Engineer: Let's start with the two sequences. The target, annotated as phenylacetate-CoA ligase activity, from Vibrio: MLTEKEAKILFEDPIDIDKIKDQIPKESHDIFKQRAKMDDDKYNDSLIAFLKYIAITSLLDKGRFIPVNIDADNVWHEFILQTEFYRNFCHNILPGKRFIDHLSVGFNYYKDKKDFNEEETVKHLIEWLGFHYGYFGHFVDKDFEYWSCLGFLKKEMNMNLDDINKHAEKVYFEMYDEKLKILKKINC
The starting binder, a 66-residue minibinder: MSIYEKALTKGFYDFSKGIISNEEADELQEDLYIEIEDDDEKEELLRLYLKLKRLQMKGKLEDYFN

Co-folded model of the target and the binder:
Amino acid sequence: MLTEKEAKILFEDPIDIDKIKDQIPKESHDIFKQRAKMDDDKYNDSLIAFLKYIAITSLLDKGRFIPVNIDADNVWHEFILQTEFYRNFCHNILPGKRFIDHLSVGFNYYKDKKDFNEEETVKHLIEWLGFHYGYFGHFVDKDFEYWSCLGFLKKEMNMNLDDINKHAEKVYFEMYDEKLKILKKINC
Amino acid sequence: MSIYEKALTKGFYDFSKGIISNEEADELQEDLYIEIEDDDEKEELLRLYLKLKRLQMKGKLEDYFN
């Protein structure tokens, strides 16, 4: 369920990941890549997954589990370690214009806990499918490497990429309808 | 292409020519969406809208009309 604040903000403006990436100084990218110990391809792919996640997260009221893999999370850690850069990034570059704290646990960490609830976890990752489709379109095969939640869907729910993308569209459509219903109620 | 999709395309064409604002094009999409009764037609309008908005974001909307 979307909050009233989320309904007003989500899907109002597109998110341009390439623009966000270009707003980060080249020198900062060089530091992040070197400190994360990644080559150019690994850094770029990990960075894009991280940027998609953090940009959407900046627009949300409630914390969500982290749907991206350890490589994307490692890029996030390197961003945080550059403290003055990270404050500026959160407040001036991210669409939500607010500080994002790294207190959430990743999907794989959450899934591996002894108190794991499969139905609750599937419900939470469904939102991420809708967010991704609404902002960035379909997932591609490479996303299985960087979006940990997709591996779960494939292995545990027997969903291939086409199944996942069809479901992502439906989730987005339902979110869009919910957004309009909430906005109509507010404007009464 | 449905009459709703044609109307949305016309709206974004008019925006690209400076005839209407971006806000007016977005409002047109919402108005058309609410008017549609068929869920499949609603879904196709949203797909077209997302395509046009992504082109607009990349500065390539005029290429779509040429």
């Amino acid at each position: 369920m979307l909050t009233e604040k989320e309904a007003k903000i989500l899907f109002e403006d597109p998110i341009d990941i390439d623009k966000i990436k270009d707003q980060i100084p080249k020198e900062s990218h060089d530091i992040f890549k070197q400190r994360a110990k990644m080559d150019d391809d690994k850094y770029n792919d990990s960075l894009i997954a991280f940027l998609k996640y953090i940009a959407i997260t900046s627009l949300l009221d409630k914390g969500r589990f982290i749907p991206v893999n350890i490589d994307a999370d490692n890029v996030w850690h390197e961003f945080i370690l550059q403290t003055e850069f990270y404050r500026n990034f959160c407040h001036n570059i991210l669409p939500g214009k607010r500080f994002i704290d790294h207190l959430s646990v990743g999907f794989n960490y959450y899934k591996d806990k002894k108190d794991f609830n499969e139905e609750e976890t599937v419900k939470h990752l469904i939102e991420w499918l809708g967010f991704h489709y609404g902002y960035f379109g379909h997932f591609v095969d490479k996303d299985f490497e960087y979006w940990s939640c997709l591996g779960f869907l494939k292995k545990e729910m027997n969903m291939n990429l086409d199944d996942i993308n069809k479901h992502a569209e439906k989730v987005y459509f339902e979110m869009y309808d919910e957004k309009l219903k909430i906005l109509k109620k507010i404007n009464c | 292409m449905s009459i709703y999709e044609k109307a949305l395309t016309k709206g974004f064409y008019d925006f690209s020519k400076g005839i209407i604002s971006n806000e007016e094009a977005d409002e047109l999409q919402e108005d058309l969406y609410i008017e549609i009764e068929d869920d499949d037609e609603k879904e196709e309008l949203l797909r077209l809208y997302l395509k046009l908005k992504r082109l607009q974001m990349k500065g390539k909307l005029e290429d779509y009309f040429n």
Where on the target does the binder sit?

Analyst: On a surface built from three stretches of the target: the loop F11 to D16 running on to D18, the segment Y133 to G137, and the helix from E169 to L180, with K185 and I186 just beyond. It is rich in aromatic rings and acids. The binder meets it with helices 2 and 3. On helix 2, Q29 hydrogen-bonds to Y176, Y33 lies against the same helix, and E30 sits uncomfortably near E12, another acid. On helix 3, L46, L50 and M57 supply greasy contact, while E43, R47, R54 and K58 make polar or charged ones. All of this, structures and binding effects alike, is computed, and only experiments could confirm it.

Engineer: First candidate: Y to A at position 33 and M to F at position 57. Y33 rests on the target's Y176, D177 and L180 and hydrogen-bonds to D177; M57 covers P14, I15 and D16. Would this pair leave the binder holding the target any differently from the starting design?

Analyst: Yes, far more weakly, by prediction, so the start remains the running best. Neither new side chain gets a trustworthy placement. Alanine is probably too small to replace the tyrosine's contacts, though the pair can't show how much each mutation matters.

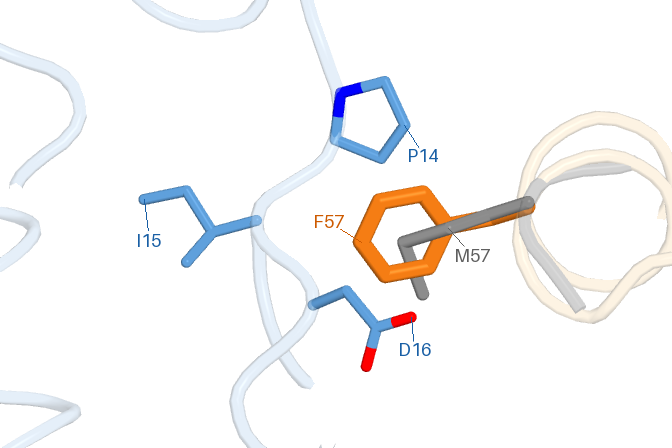
M to F at position 57, near target residues P14, I15 and D16, laid onto the earlier pose, with the old side chain gray, the new one orange and the target's residues blue. Throughout, dashed lines are the polar contacts of just the one model drawn; the text goes by what most predictions agree on, which may be fewer bonds.

Engineer: Next, Y to E at position 33 with K to N at position 58. Y33 has the contacts just described, and K58 forms salt bridges with the target's D16 and D18. Harmful or helpful?

Analyst: Harmful, apparently, and the predicted loss is large. Neither mutation is kept. The model can't settle either residue. A likely reason is charge: glutamate brings a negative charge towards D177, and asparagine gives up the positive charge that faces D16 and D18.

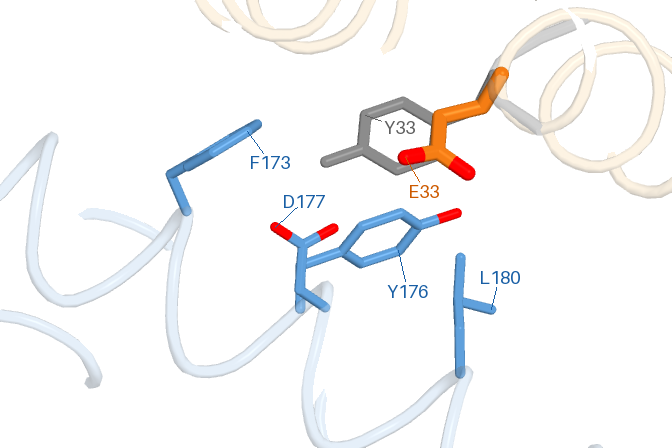
Y to E at position 33, laid onto the earlier pose, with target residues F173, Y176, D177 and L180.

Engineer: Now L to F at position 46 and R to Y at position 54. L46 nestles against Y172, F173 and Y176, and R54 hydrogen-bonds to the backbone of Y133. Is predicted binding lower or higher afterwards?

Analyst: Much lower, so the start still leads. No reliable contacts emerge for F46 or Y54. Phenylalanine is bulkier than leucine and may not fit the same space, while tyrosine lacks arginine's charge and reach.

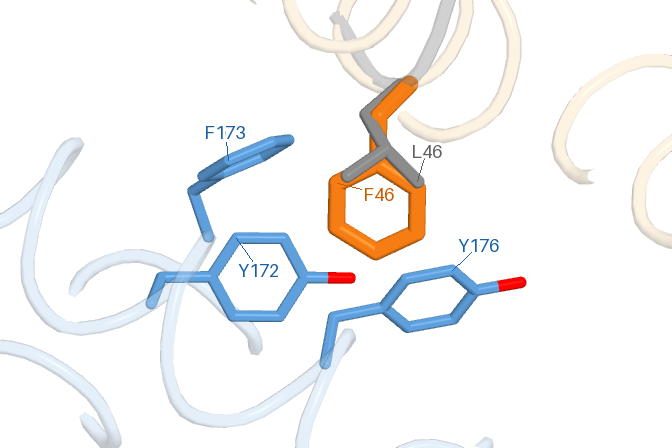
L to F at position 46, laid onto the earlier pose, with target residues Y172, F173 and Y176.

Engineer: E to R at position 43 and L to Q at position 50. E43 has a salt bridge with the target's K170; L50 sits on Y133 and Y172. Would that likely compromise the hold on the target?

Analyst: Yes, the model expects a plainly weaker hold, though not a drastic loss. The running best is unchanged. The new contacts are too uncertain to read. Putting polar glutamine against two aromatic residues is a plausible cost, and arginine gives up the attraction to K170.

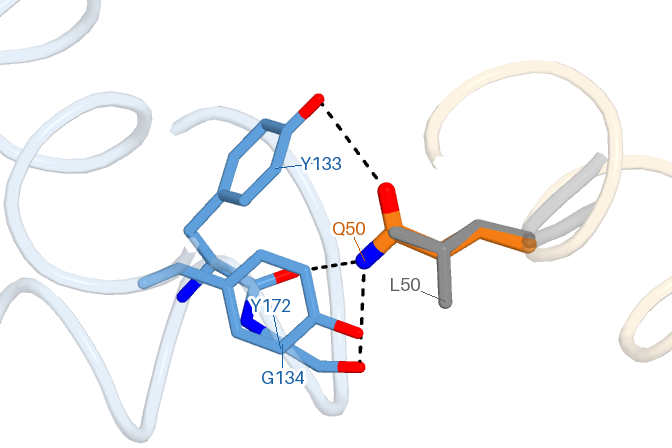
L to Q at position 50, with target residues Y133, G134 and Y172.

Engineer: Y to F at position 33, together with M to K at position 57. The tyrosine still touches Y176, D177 and L180, and M57 still covers P14, I15 and D16. If both were made, would binding suffer?

Analyst: Yes, it is predicted to suffer badly, and both are dropped. Again there is no dependable pose for the new residues. Phenylalanine keeps the ring but loses the hydroxyl, and so presumably the hydrogen bond to D177. Whether that or the lysine matters more is open.

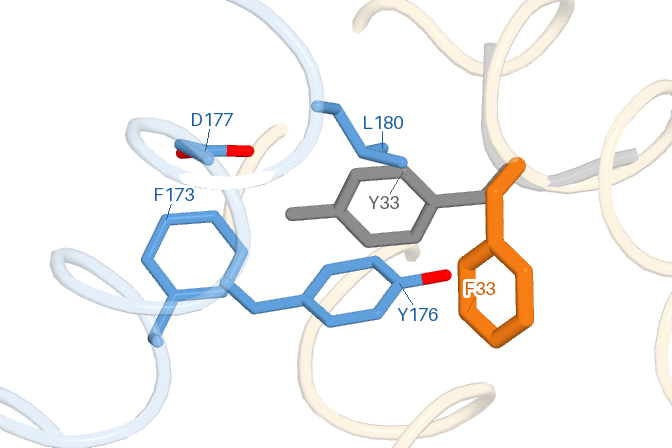
Y to F at position 33, laid onto the earlier pose, with target residues F173, Y176, D177 and L180.

Engineer: D to N at position 26 and E to K at position 43. D26, on helix 2, has no steady contact with the target; E43 has its salt bridge with K170. Does this candidate bind any differently from the running best?

Analyst: Yes, far more strongly, by prediction. It becomes the running best, so N26 and K43 carry forward. N26 now hydrogen-bonds to E12, side chain and backbone, and K43 rests on F173 in place of the salt bridge. Nearby, N22 gains a hydrogen bond to D13 and E30 touches L180. Removing a negative charge close to E12 probably helps, but the two mutations came together, so neither can claim the gain.

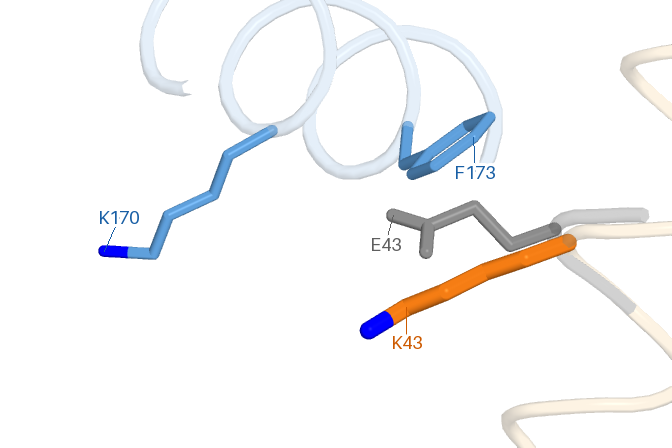
E to K at position 43, with target residues K170 and F173.

Engineer: On that new background, L to V at position 46 and K to N at position 53. L46 sits among Y172, F173 and Y176, and K53 hydrogen-bonds to the backbone of E12. Helpful or harmful?

Analyst: Harmful, apparently, with a large predicted drop, so N26 and K43 stay and these two go. The model is unsure where V46 and N53 end up. Both are shorter than the residues they replace, which may leave them short of their partners.

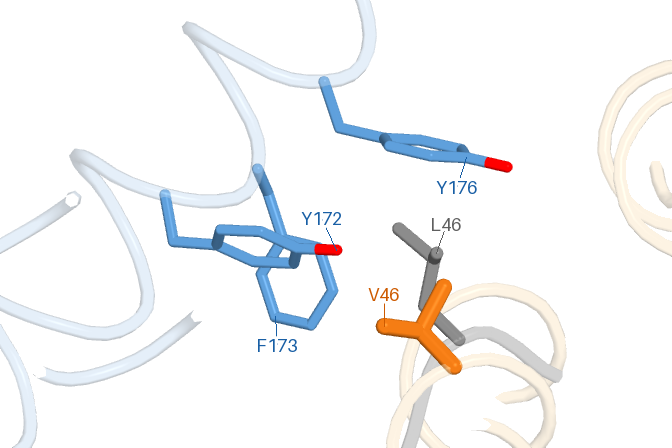
L to V at position 46, with target residues Y172, F173 and Y176.

Engineer: Y to E at position 33 again, now with I to R at position 34. Y33 touches Y176 and L180 and hydrogen-bonds to D177; I34 lies on K185 and I186. Higher or lower predicted binding?

Analyst: Lower, by a wide margin; the running best holds its place. Neither replacement is placed with confidence. Both mutations plausibly set like charges together: glutamate near D177, arginine near K185.

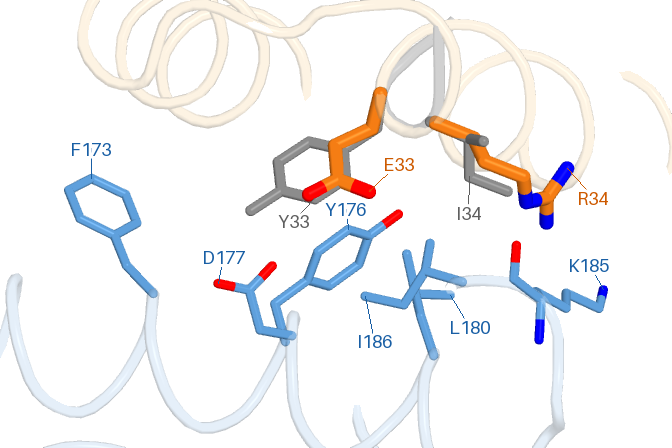
Y to E at position 33 and I to R at position 34, laid onto the earlier pose, with target residues F173, Y176, D177, L180, K185 and I186.

Engineer: R to Y at position 47 and K to E at position 53. R47 pairs with E169 and leans on F173, while K53 hydrogen-bonds to the backbone of E12. Would this loosen the hold?

Analyst: Very likely: the computed hold is much weaker, and neither mutation is adopted. The new contacts can't be read reliably. Tyrosine can't replace arginine's charge opposite E169, and glutamate at 53 would sit near the acidic E12.

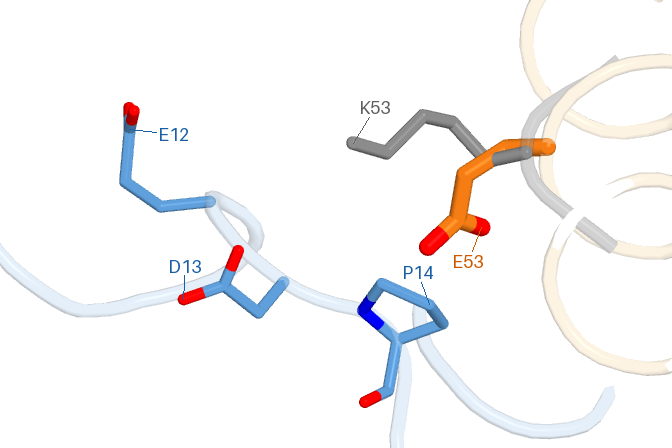
K to E at position 53, laid onto the earlier pose, with target residues E12, D13 and P14.

Engineer: I to M at position 34 and K to A at position 58. I34 rests on K185 and I186, and K58 has salt bridges with D16 and D18. Would binding suffer?

Analyst: Yes, severely, according to the predictions, and the running best stays put. Here the new contacts are visible: M34 shifts to L180, and A58 reaches nothing steadily. Losing the lysine's charge beside two aspartates is a likely part of the cost.

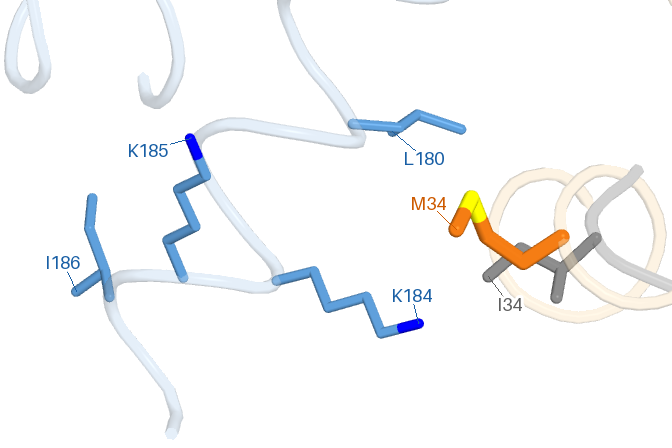
I to M at position 34, with target residues L180, K184, K185 and I186.

Engineer: I to E at position 34 and M to K at position 57. I34 has the same partners, K185 and I186, and M57 covers P14, I15 and D16. Any different from the running best?

Analyst: Yes, expected to be far weaker, so both are discarded. No clear pose emerges for either. Each swaps a greasy side chain for a charged one, which probably sacrifices contact with I186 on one side and P14 and I15 on the other.

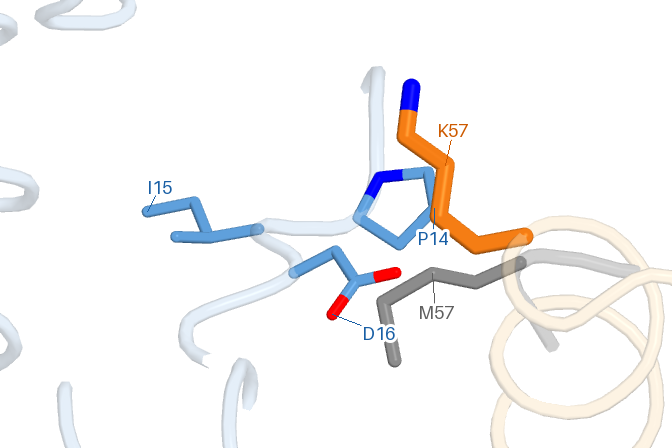
M to K at position 57, with target residues P14, I15 and D16.

Engineer: Q to N at position 29 and Q to K at position 56. Q29 hydrogen-bonds to Y176; Q56 has no steady contact with the target. Helpful or harmful?

Analyst: Helpful, apparently, with a large predicted gain. This is the new running best, carrying N29 and K56 along with N26 and K43. N29 keeps the hydrogen bond to Y176, and K56 still touches nothing steadily. Elsewhere N22 gains a hydrogen bond to the backbone of E12 and L50 reaches G134, while M57 lets go of I15. Those modest shifts don't clearly explain so large a gain, and the pair can't be split.

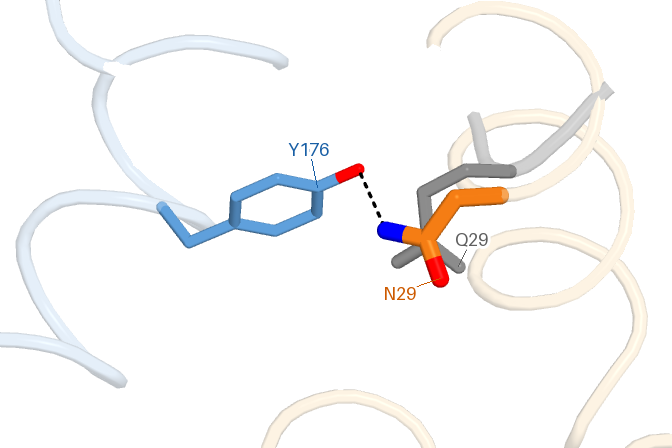
Q to N at position 29, with target residue Y176.

Engineer: R to V at position 54 and M to F at position 57. R54 hydrogen-bonds to the backbone of Y133, and M57 now rests on P14 and D16. Does predicted binding go up or down?

Analyst: Down, steeply, so R54 and M57 remain. F57 actually covers P14, I15 and D16, but V54 makes no steady contact, and L50 loses G134 and Y172. Valine can't make arginine's hydrogen bond, which probably contributes.

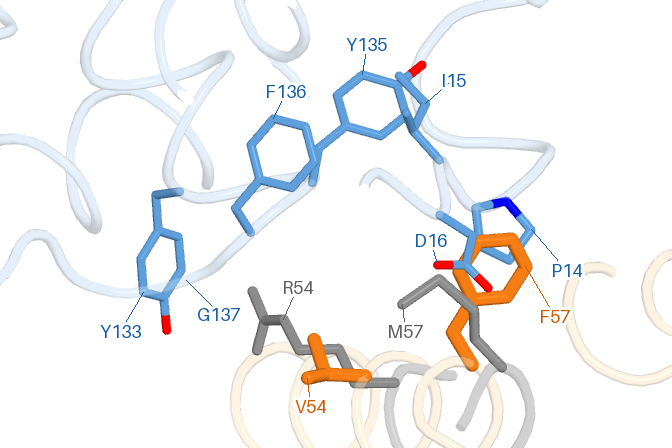
M to F at position 57 and R to V at position 54, with target residues P14, I15, D16, Y133, Y135, F136 and G137.

Engineer: N to F at position 29 and E to V at position 30. N29 hydrogen-bonds to Y176. E30 sits near E12, a like charge, but also touches L180 and pairs with K185. Would the hold be compromised?

Analyst: Yes, heavily, as modelled, and the running best is untouched. F29 stacks up contact with Y176 and V30 keeps L180, while R54 gains a hydrogen bond to the backbone of G134. Against that, N22 loses the backbone of E12, I34 loses K185 and L50 loses G134. The missing salt bridge to K185 may outweigh the relief from E12.

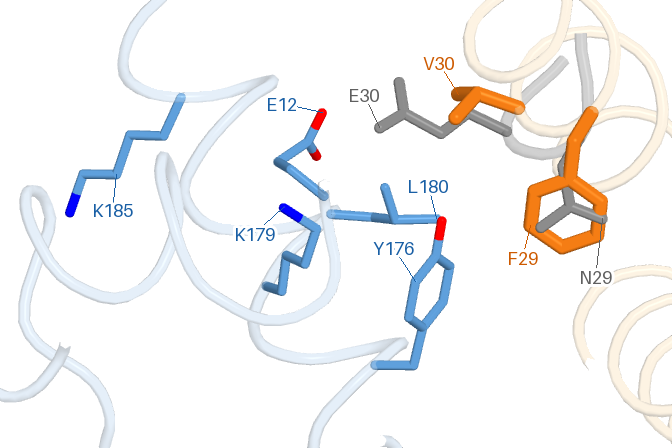
E to V at position 30 and N to F at position 29, with target residues E12, Y176, K179, L180 and K185.

Engineer: I to V at position 34 and L to A at position 50. I34 lies on K185 and I186; L50 covers Y133, G134 and Y172. If both were made, would binding suffer?

Analyst: Yes, a great deal, by prediction; neither is retained. V34 touches only I186, A50 only Y172, and L46 loses Y172. Two smaller side chains probably mean less greasy surface buried.

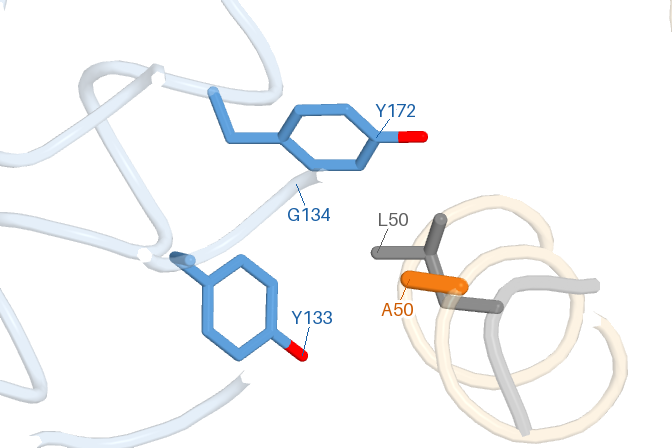
L to A at position 50, with target residues Y133, G134 and Y172.

Engineer: R to Y at position 54 and K to D at position 58. R54 hydrogen-bonds to the backbone of Y133, and K58 has a salt bridge with D18. How does it compare with the running best?

Analyst: It is predicted to bind far more weakly, so the running best stands. The new side chains have no settled position. Aspartate at 58 would face D18 with the same charge, a likely source of repulsion.

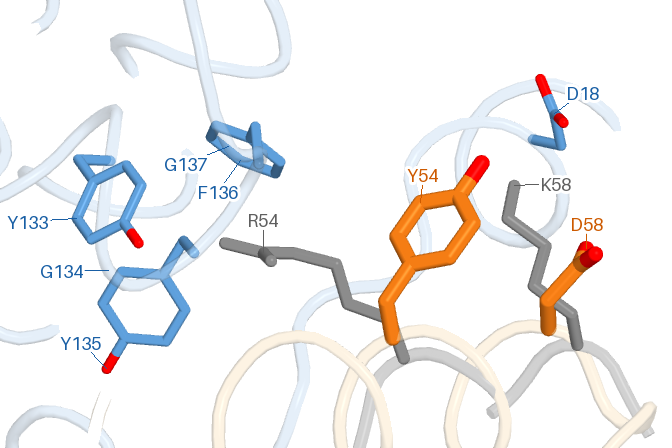
R to Y at position 54 and K to D at position 58, laid onto the earlier pose, with target residues D18, Y133, G134, Y135, F136 and G137.

Engineer: I to S at position 34 and L to K at position 46. I34 rests on K185 and I186, and L46 on Y172, F173 and Y176. Harmful or helpful?

Analyst: Harmful, apparently, and again by a large predicted margin; both are rejected. Their contacts can't be modelled reliably. Both replace greasy side chains with polar or charged ones, which suits I186 and the aromatic cluster poorly.

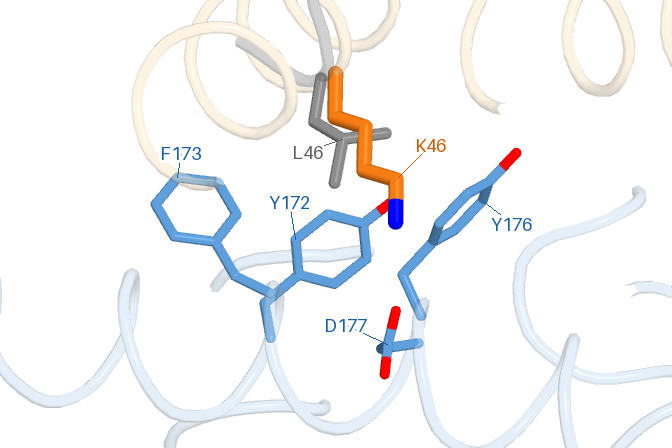
L to K at position 46, laid onto the earlier pose, with target residues Y172, F173, Y176 and D177.

Engineer: That covers the candidates. Which design comes out best?

Analyst: The one with N26, N29, K43 and K56, predicted to bind far more strongly than the start: MSIYEKALTKGFYDFSKGIISNEEANELNEDLYIEIEDDDEKKELLRLYLKLKRLKMKGKLEDYFN

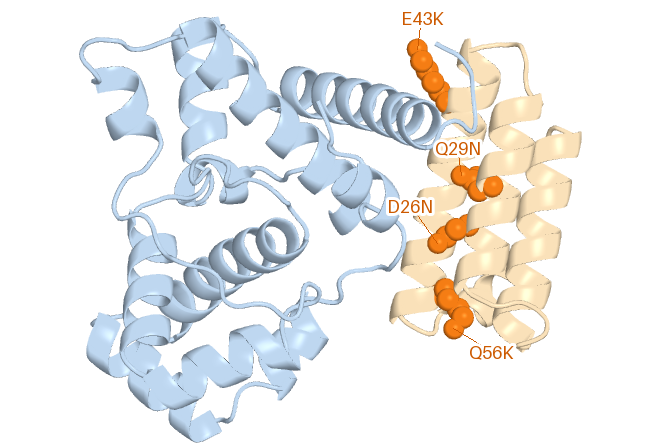
The whole final complex, with the target pale blue, the binder pale orange and the side chains that differ from the start shown as orange spheres.

Engineer: So what does this target want from a binder?

Analyst: The predictions favor greasy side chains of the right size on helix 3: leucine at 46 and 50 against Y172 and its aromatic neighbors, and methionine at 57 by P14. They favor isoleucine at 34, where every replacement tried, even valine and methionine, sits in a losing pair. Position 33 looks best as tyrosine, offering both a ring and a hydroxyl.

Around the target's acids, they favor positive charge: R47 opposite E169 and K58 near D18. K53 and R54 hold on to backbone at E12 and Y133. Near E12, uncharged asparagine at 26 looks better than aspartate, and asparagine at 29 keeps the hydrogen bond to Y176. Lysine at 43 appears in a winning pair, yet arginine there appears in a losing one, so that lesson is tentative. The value of K56 is unexplained.

What to avoid, on these predictions, is acid at 33, 53 or 58, and polar or shortened side chains at 46 and 50. Since every candidate changes two positions at once, each of these lessons is a lead rather than a proven cause.